Q: A tyrosine on one helix of the bacterial ribonuclease VapC sits among nonpolar residues, with arginines to either side. How does a 76-residue minibinder meet that patch?

Target: MRFWDSSAIIPLLVDESWSRGVLAEYVRDPEIVVWWATPVECVSALARLERESRLTAAELSEALARLDELALAWHEVQPIDRARQIATRLLRTHGLRAADAFQLAAAISASEERAGSVSLVTLDGRLAAAADREGFRVVNPAG

Starting binder: GPLTPEEAIEAFLEILEEVDIDFDVVDAEAEPFAGSSASSSSKAAFFFITVTLRDEDGDEYQVRYLLLFAMRRAGQ

In silico complex, binder last:
Amino acid sequence: MRFWDSSAIIPLLVDESWSRGVLAEYVRDPEIVVWWATPVECVSALARLERESRLTAAELSEALARLDELALAWHEVQPIDRARQIATRLLRTHGLRAADAFQLAAAISASEERAGSVSLVTLDGRLAAAADREGFRVVNPAG
Amino acid sequence: GPLTPEEAIEAFLEILEEVDIDFDVVDAEAEPFAGSSASSSSKAAFFFITVTLRDEDGDEYQVRYLLLFAMRRAGQ
Repeated sequence: MRFWDSSAIIPLLVDESWSRGVLAEYVRDPEIVVWWATPVECVSALARLERESRLTAAELSEALARLDELALAWHEVQPIDRARQIATRLLRTHGLRAADAFQLAAAISASEERAGSVSLVTLDGRLAAAADREGFRVVNPAG
Repeated sequence: GPLTPEEAIEAFLEILEEVDIDFDVVDAEAEPFAGSSASSSSKAAFFFITVTLRDEDGDEYQVRYLLLFAMRRAGQ
């Protein structure tokens, strides 16, 4: 089981430069944990690609259907008060955007519920650095 | 272009070899994802891949993936 940042989900949904490396990590361990807001973050990113003419309307519709299927199989960390408390703490010690602080807070919550360590998958360098400092094993296909 | 189910399995097995897991592959089946834009039912960009893996103790596990294969074959 690994926690996946929203930036790492997008290459599973559409073909882009990081898709092979991200796909390999999904094949290695297909048990995905995400933050509750990750589906919204993914729709936002996919809609932006269409506005930038990097996806056609048909391609966006297909990517949204794939997101729905992928989400049926994953686990979402719920937006309870503890997640907000952790995110607030993280913002005081890391240079993160609020959305990224919530994703890292969700990863921390997921790791507290398991007996073993949880790896974090991300393409975002700032989130990767913060996760490493919080003691996560970080997987970044982008390097 | 879109892959056949057989081509999707081959591409998946190449990725599985790269990730070097501690299981033997016993069986692999591919189903095109519903809603494919391909006009032919024999080719699609996305697949459900159901694989049967065997560990060193001989126990078997069935795992299901949803995989994107771009409109081009990997490694070509």

A: The binder's first helix lies against the target helix running from Arg20 to Arg28, while its third strand covers that tyrosine, Tyr26. Binder Phe33, Phe46 and Phe48 reach another target helix around Arg66 and Glu69. These structures and all effects on binding are a model's predictions, presumably reasonable but not measured.

Q: Is binding lower or higher after F46I, Y65R and L66V?

A: Far lower, by prediction. In the starting binder, Phe46 rests on target Arg66, and Leu66 makes a backbone hydrogen bond to Tyr26. Binder Tyr65 lies against Tyr26, Val27 and Pro30 and hydrogen-bonds to the Val27 backbone. The variant has no reliable placement. Arginine may suit that nonpolar patch poorly, but no mutation is isolated.

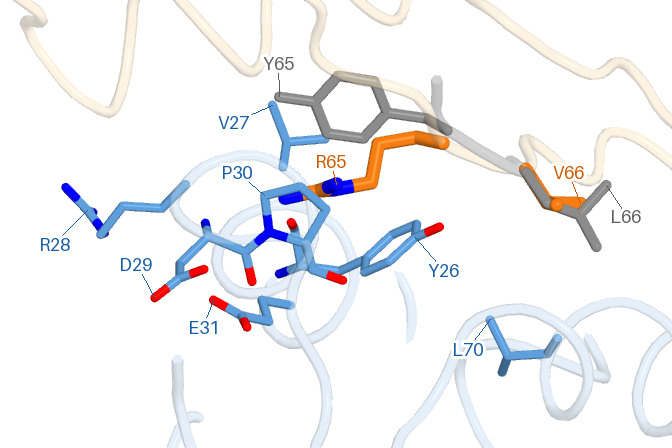
Y65R and L66V laid onto the earlier pose near target Tyr26, Val27, Pro30 and Leu70, with old side chains gray, new ones orange and target residues blue. Throughout, dashed lines are the polar contacts of just the one model drawn; the description keeps to bonds found in a majority of the models.

Q: Is binding gained or reduced with G35K and Y65V?

A: Sharply reduced in the model, which settles on no convincing complex. Binder Gly35, in a loop, has no lasting target contact, so suspicion falls on shrinking Tyr65, though replacing a flexible glycine could matter too.

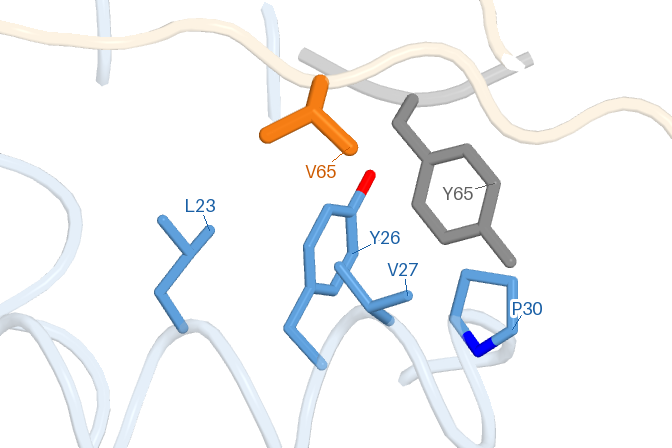
Y65V beside target Leu23, Tyr26, Val27 and Pro30.

Q: Do F46Y, Y65Q and L66V improve complementarity?

A: No, predicted binding worsens greatly, and the pose is uncertain. Polar glutamine is plausibly a poor cover for target Tyr26 and Pro30, but the other two strand mutations may share the blame.

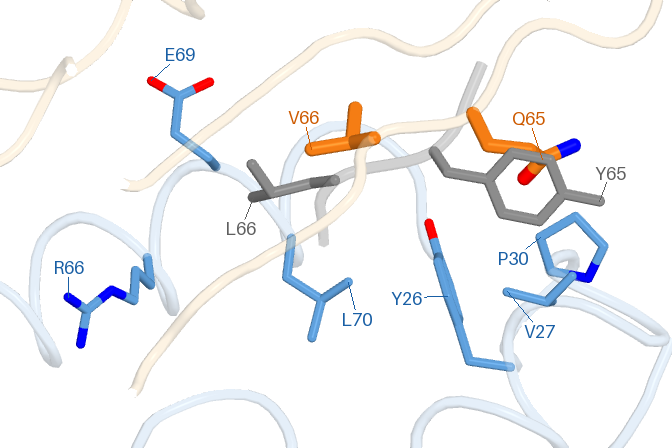
Y65Q and L66V near target Tyr26, Val27, Pro30, Glu69 and Leu70.

Q: Does the variant with F33H and F46Q outperform the incumbent, the best design so far?

A: No, they are predicted to perform alike, so the start stays. Binder Phe33 lies across target Ala65, Arg66 and Glu69, whereas histidine only grazes Glu69, and binder Gln46 gives up the Arg66 contact. The pose shifts, bringing binder Val19 onto Val27 and taking Ala70 off target Asp15. Neither phenyl ring seems essential.

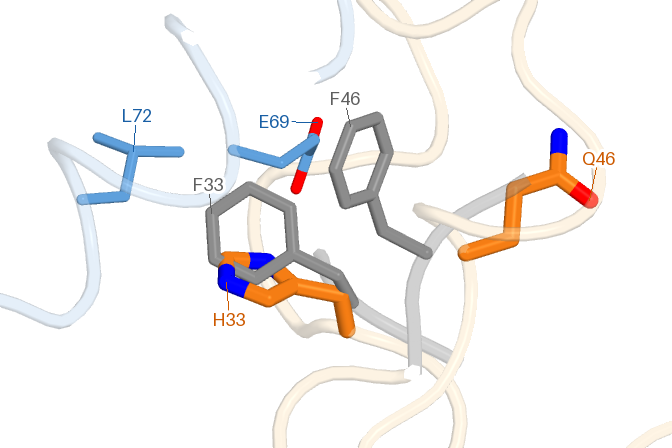
F33H and F46Q near target Glu69 and Leu72, with the old binder laid onto the new pose.

Q: Is binding lower or higher after I15R and L68A?

A: Much lower in the prediction, with no dependable pose. Binder Ile15 nestles among target Arg20, Leu23, Ala24 and Val27, and binder Leu68 touches Val14. Arginine would put a positive charge in a largely nonpolar site beside Arg20, a likely cost, though it is not tested alone.

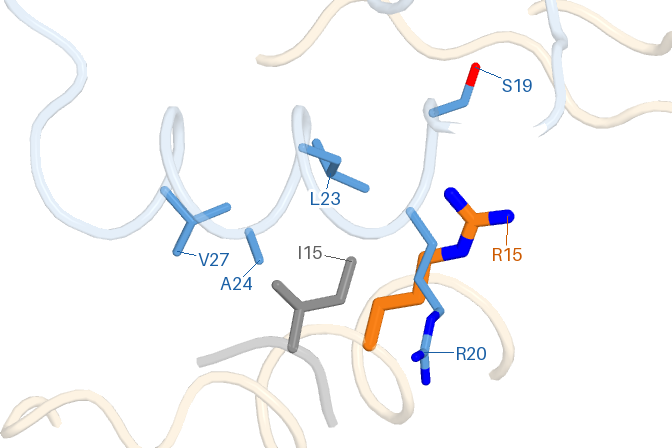
I15R among target Ser19, Arg20, Leu23, Ala24 and Val27.

Q: Is binding gained or reduced with V19D and F46Y?

A: Computed binding is heavily reduced, and no clear placement emerges. Binder Val19 normally leans on target Ala24 and Arg28. Aspartate is short, charged and unfavorable in helices, so it may spoil that packing. The hydroxyl added at binder position 46, near target Arg66, could also contribute.

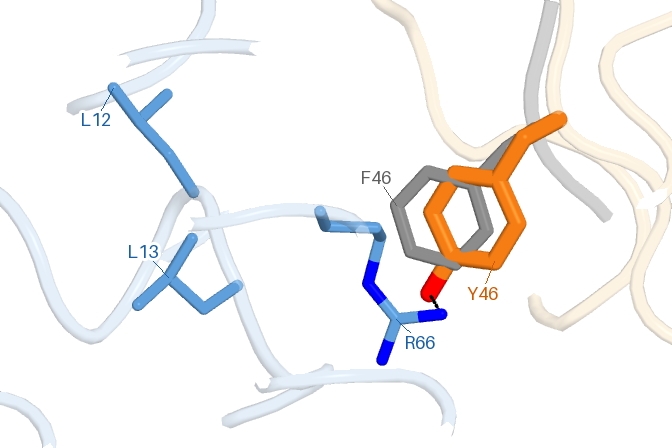
F46Y near target Leu12, Leu13 and Arg66.

Q: Does A70H improve the fit at the interface?

A: No, modelled binding is essentially unchanged, and the mutation is not kept. Binder Ala70 touches target Asp15, and histidine keeps that contact while adding a hydrogen bond. Between two loops, such a bond may merely replace bonds to water.

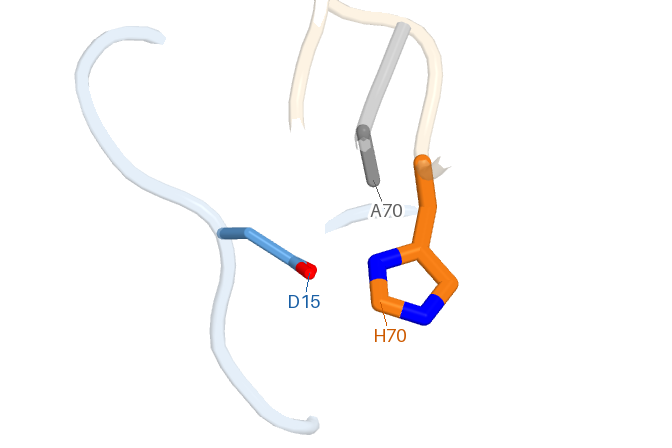
A70H beside target Asp15.

Q: Does the I15F variant outperform the incumbent?

A: Yes, by a wide predicted margin, and it becomes the incumbent. The ring sits on target Leu23 and Ala24, while its contacts with Arg20 and Val27, both partners of the isoleucine, vary between predictions. Binder Ile21 gains packing against Val27 and Arg28, and binder Phe23 against Val27, as Val19 loses its packing against Arg28. The larger hydrophobic side chain may seat the helix and following loop better.

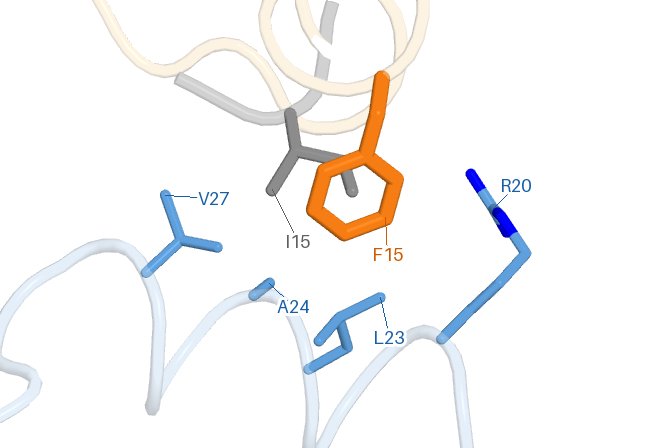
I15F among target Arg20, Leu23, Ala24 and Val27.

Q: With Phe15 in place, is binding lower or higher after L16V and V19E?

A: Higher, as modelled, and both carry forward. Binder residue 16 only brushes Val27 either way. Glu19 keeps the valine's contact with target Ala24 and its backbone hydrogen bond to Arg28, and adds packing and a salt bridge with Arg20. That pairing is the likelier cause. Glutamate reaches farther than aspartate and suits a helix better, which may explain the contrast with the V19D variant.

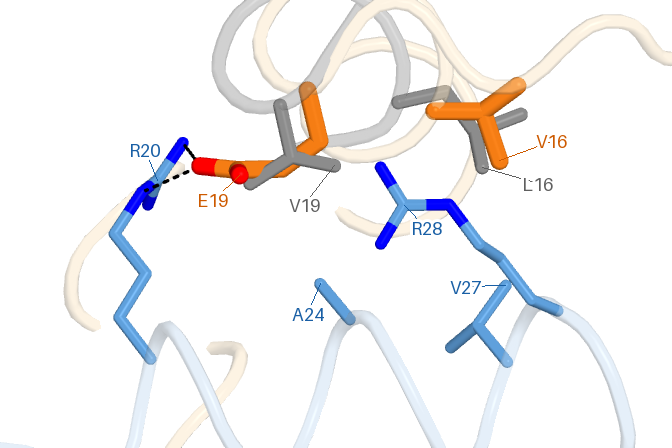
V19E and L16V near target Arg20, Ala24, Val27 and Arg28.

Q: Is binding gained or reduced with F12L, F15L and F69W?

A: Greatly reduced, the model suggests. Binder residue 12 still meets Val27. Leu15 holds target Leu23, Ala24 and Val27 but lacks the ring's contact with Arg20, and binder Trp69 reaches Leu23 where phenylalanine had no steady partner. Lost aromatic bulk on the helix may outweigh that addition, though the three effects cannot be separated.

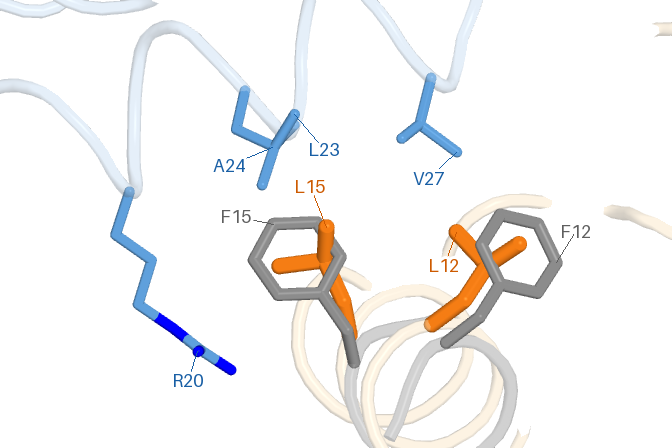
F15L and F12L against target Arg20, Leu23, Ala24 and Val27.

Q: Do E17A, F69T and M71F improve complementarity?

A: No, expected binding stays level, and none is kept. Binder positions 17 and 69 have no stable partner before or after. Phe71 rests on target Leu23 as methionine does, and adds a backbone hydrogen bond to Arg20 without evident benefit.

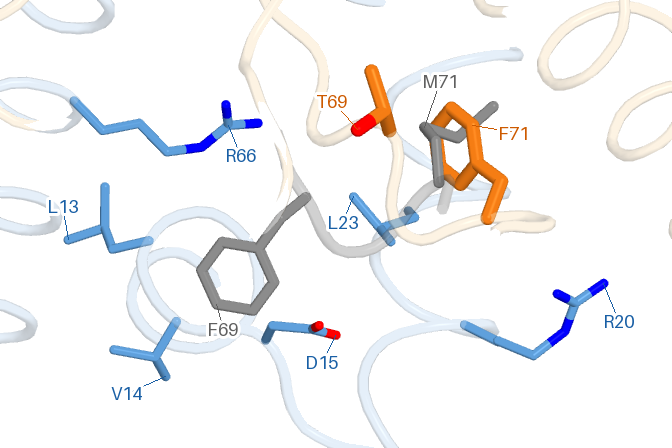
M71F and F69T near target Val14, Asp15, Arg20 and Leu23.

Q: Does the variant with F46L and Y65P outperform the incumbent?

A: No, it is predicted to underperform badly. In a shifted pose, binder Pro65 leaves the Tyr26 patch and just skims target Glu69, while Leu46 meets Glu62 instead of Arg66. Binder Leu66 loses its backbone bond to Tyr26, Phe15 comes off Val27, and Phe33 off Glu69. Proline lacks an amide hydrogen and probably distorts the strand.

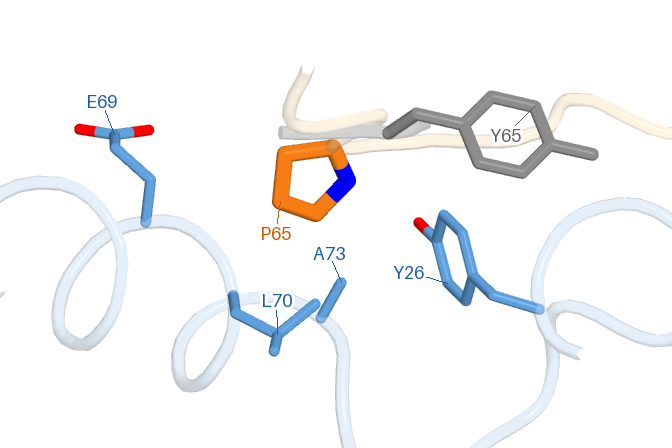
Y65P near target Tyr26, Glu69, Leu70 and Ala73, with the old binder laid onto the new pose.

Q: Is binding lower or higher after Y65V alone?

A: Far lower, by computation, so this position matters in itself. Valine still touches target Tyr26 and Pro30 but loses both the packing and the hydrogen bond with Val27. Binder Phe15 also leaves Val27, while Ser42 gains a hydrogen bond to target Glu62. A short side chain branched next to the backbone may fill the patch poorly.

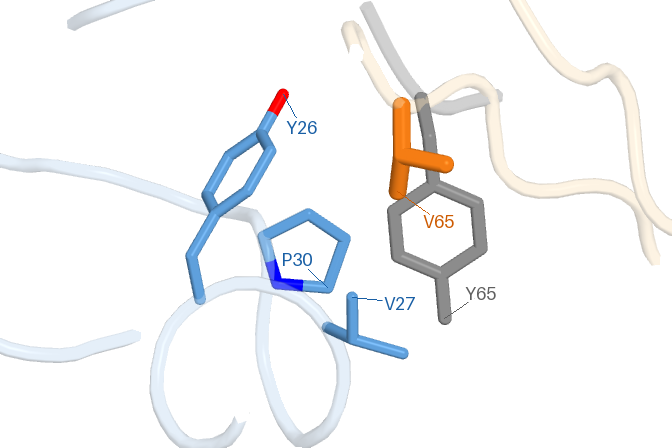
Y65V against target Tyr26, Val27 and Pro30.

Q: Is binding gained or reduced with F46L and Y65N?

A: Predicted binding falls steeply. The binder shifts, and Asn65 trades the Tyr26 patch for target Glu69, touching it and hydrogen-bonding to its backbone. Binder Leu46 hardly reaches Glu62 and Arg66, Phe15 loses Val27, and the Leu66 backbone bond to Tyr26 disappears. A small polar side chain seems unable to hold the strand in place.

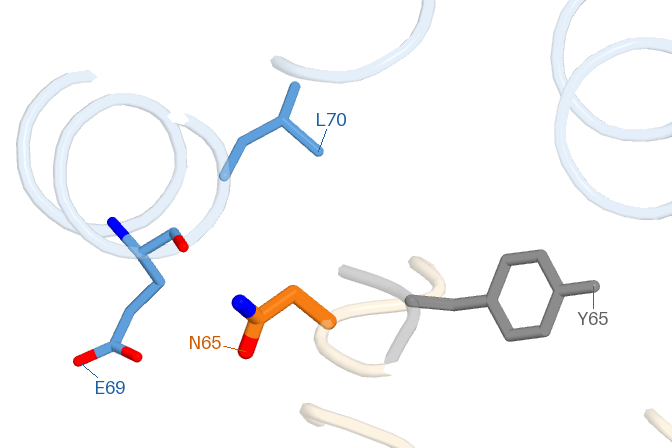
Y65N near target Glu69 and Leu70, with the old binder laid onto the new pose.

Q: Do V16I, F33I and L68A improve the match to the target?

A: No, computed binding is about the same, and the incumbent stays. Binder residue 16 still grazes Val27, Ile33 loses target Glu69, and Ala68 gives up faint contacts with target Leu12 and Arg66. This tolerance points toward I15R as the trouble in the earlier pairing with L68A, although the background differs.

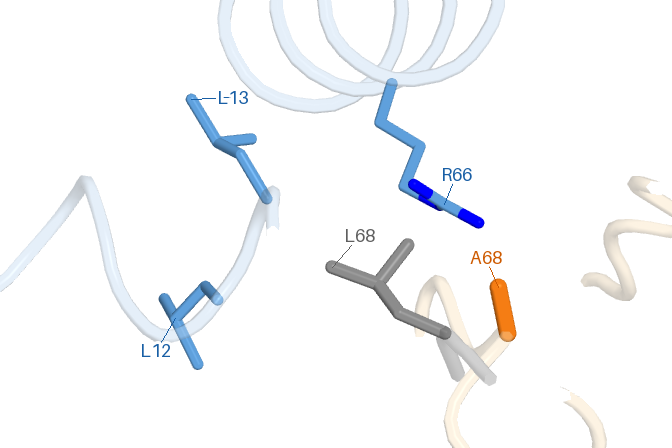
L68A near target Leu12, Leu13 and Arg66.

Q: Does the variant with F23I, L68S and F69T outperform the incumbent?

A: Yes, it is predicted to bind far better, and all three carry forward. Binder Ser68 swaps leucine's marginal contacts for a hydrogen bond to target Asp15, which Thr69 now lightly touches. Binder Ile23 loosens from Val27 and Phe15 loses it, but Ile21 gains target Ala24, Phe46 gains Val14, and Met71 makes a backbone hydrogen bond to Arg20. Small hydroxyl side chains plausibly suit the acidic loop, yet no single mutation can take the credit.

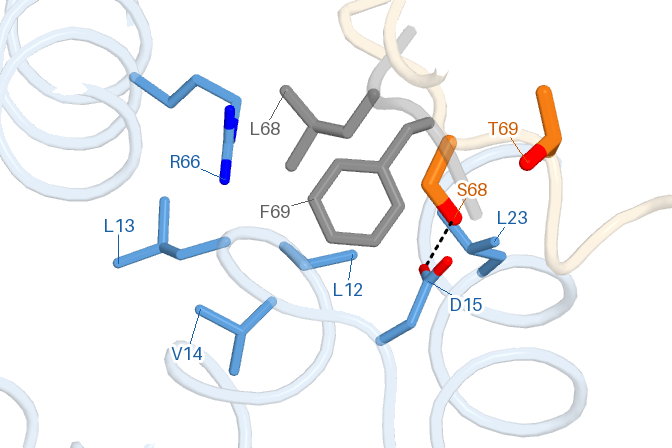
L68S and F69T near target Leu13, Val14, Asp15 and Leu23.

Q: Is binding lower or higher after Y65L?

A: Neither; the prediction is essentially the same, and tyrosine stays. Leucine keeps target Tyr26 and Pro30 but loses the packing and hydrogen bond with Val27, and binder Val63 slips off Pro30. The hydrogen bond therefore looks dispensable here. Valine touches the same two residues, so contacts alone do not explain the difference; leucine's longer reach or the changed background might.

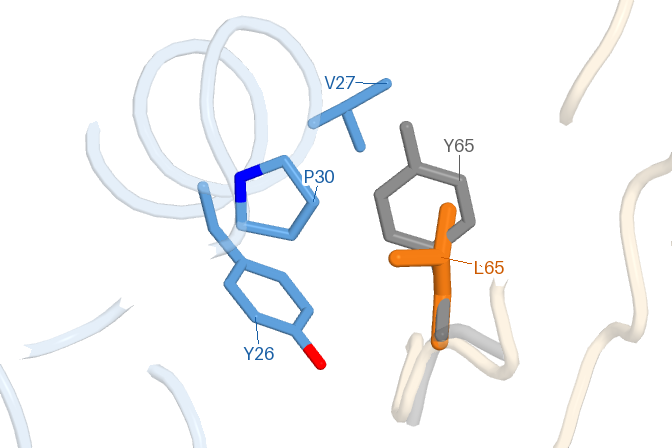
Y65L against target Tyr26, Val27 and Pro30.

Q: Which design is best overall?

A: The one carrying I15F, L16V, V19E, F23I, L68S and F69T. It is predicted to bind far better than the start, with a confidently modelled interface.

Its sequence: GPLTPEEAIEAFLEFVEEEDIDIDVVDAEAEPFAGSSASSSSKAAFFFITVTLRDEDGDEYQVRYLLSTAMRRAGQ

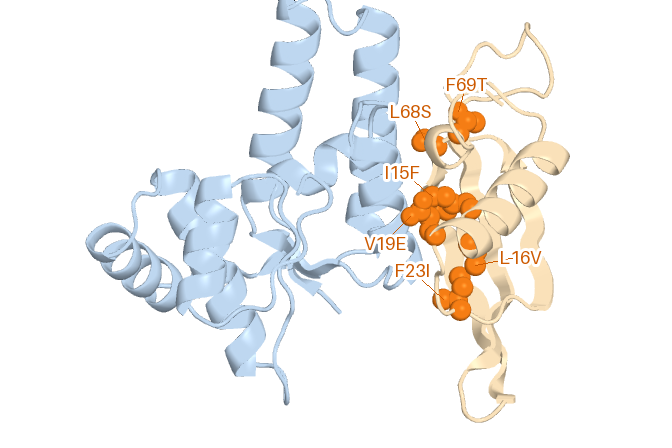
The whole final complex, with the target pale blue, the binder pale orange and side chains that differ from the start as orange spheres.

Q: What does this target want from a binder?

A: The predictions favor hydrophobic cover for the target stretch from Leu23 to Pro30. On the binder, that means phenylalanine at 15, supported by Phe12 and Ile21, and tyrosine at 65, or leucine in the final background, beside the backbone bond from Leu66 to target Tyr26.

Around that core they favor polar partners, with binder Glu18 and Glu19 pairing with target Arg20 and a small hydroxyl at 68 meeting Asp15. Binder positions 33, 70 and 71 appear tolerant. They disfavor valine, proline or polar replacements at 65, and variants with arginine or leucine at 15 or aspartate at 19, though of these only Y65V is judged alone.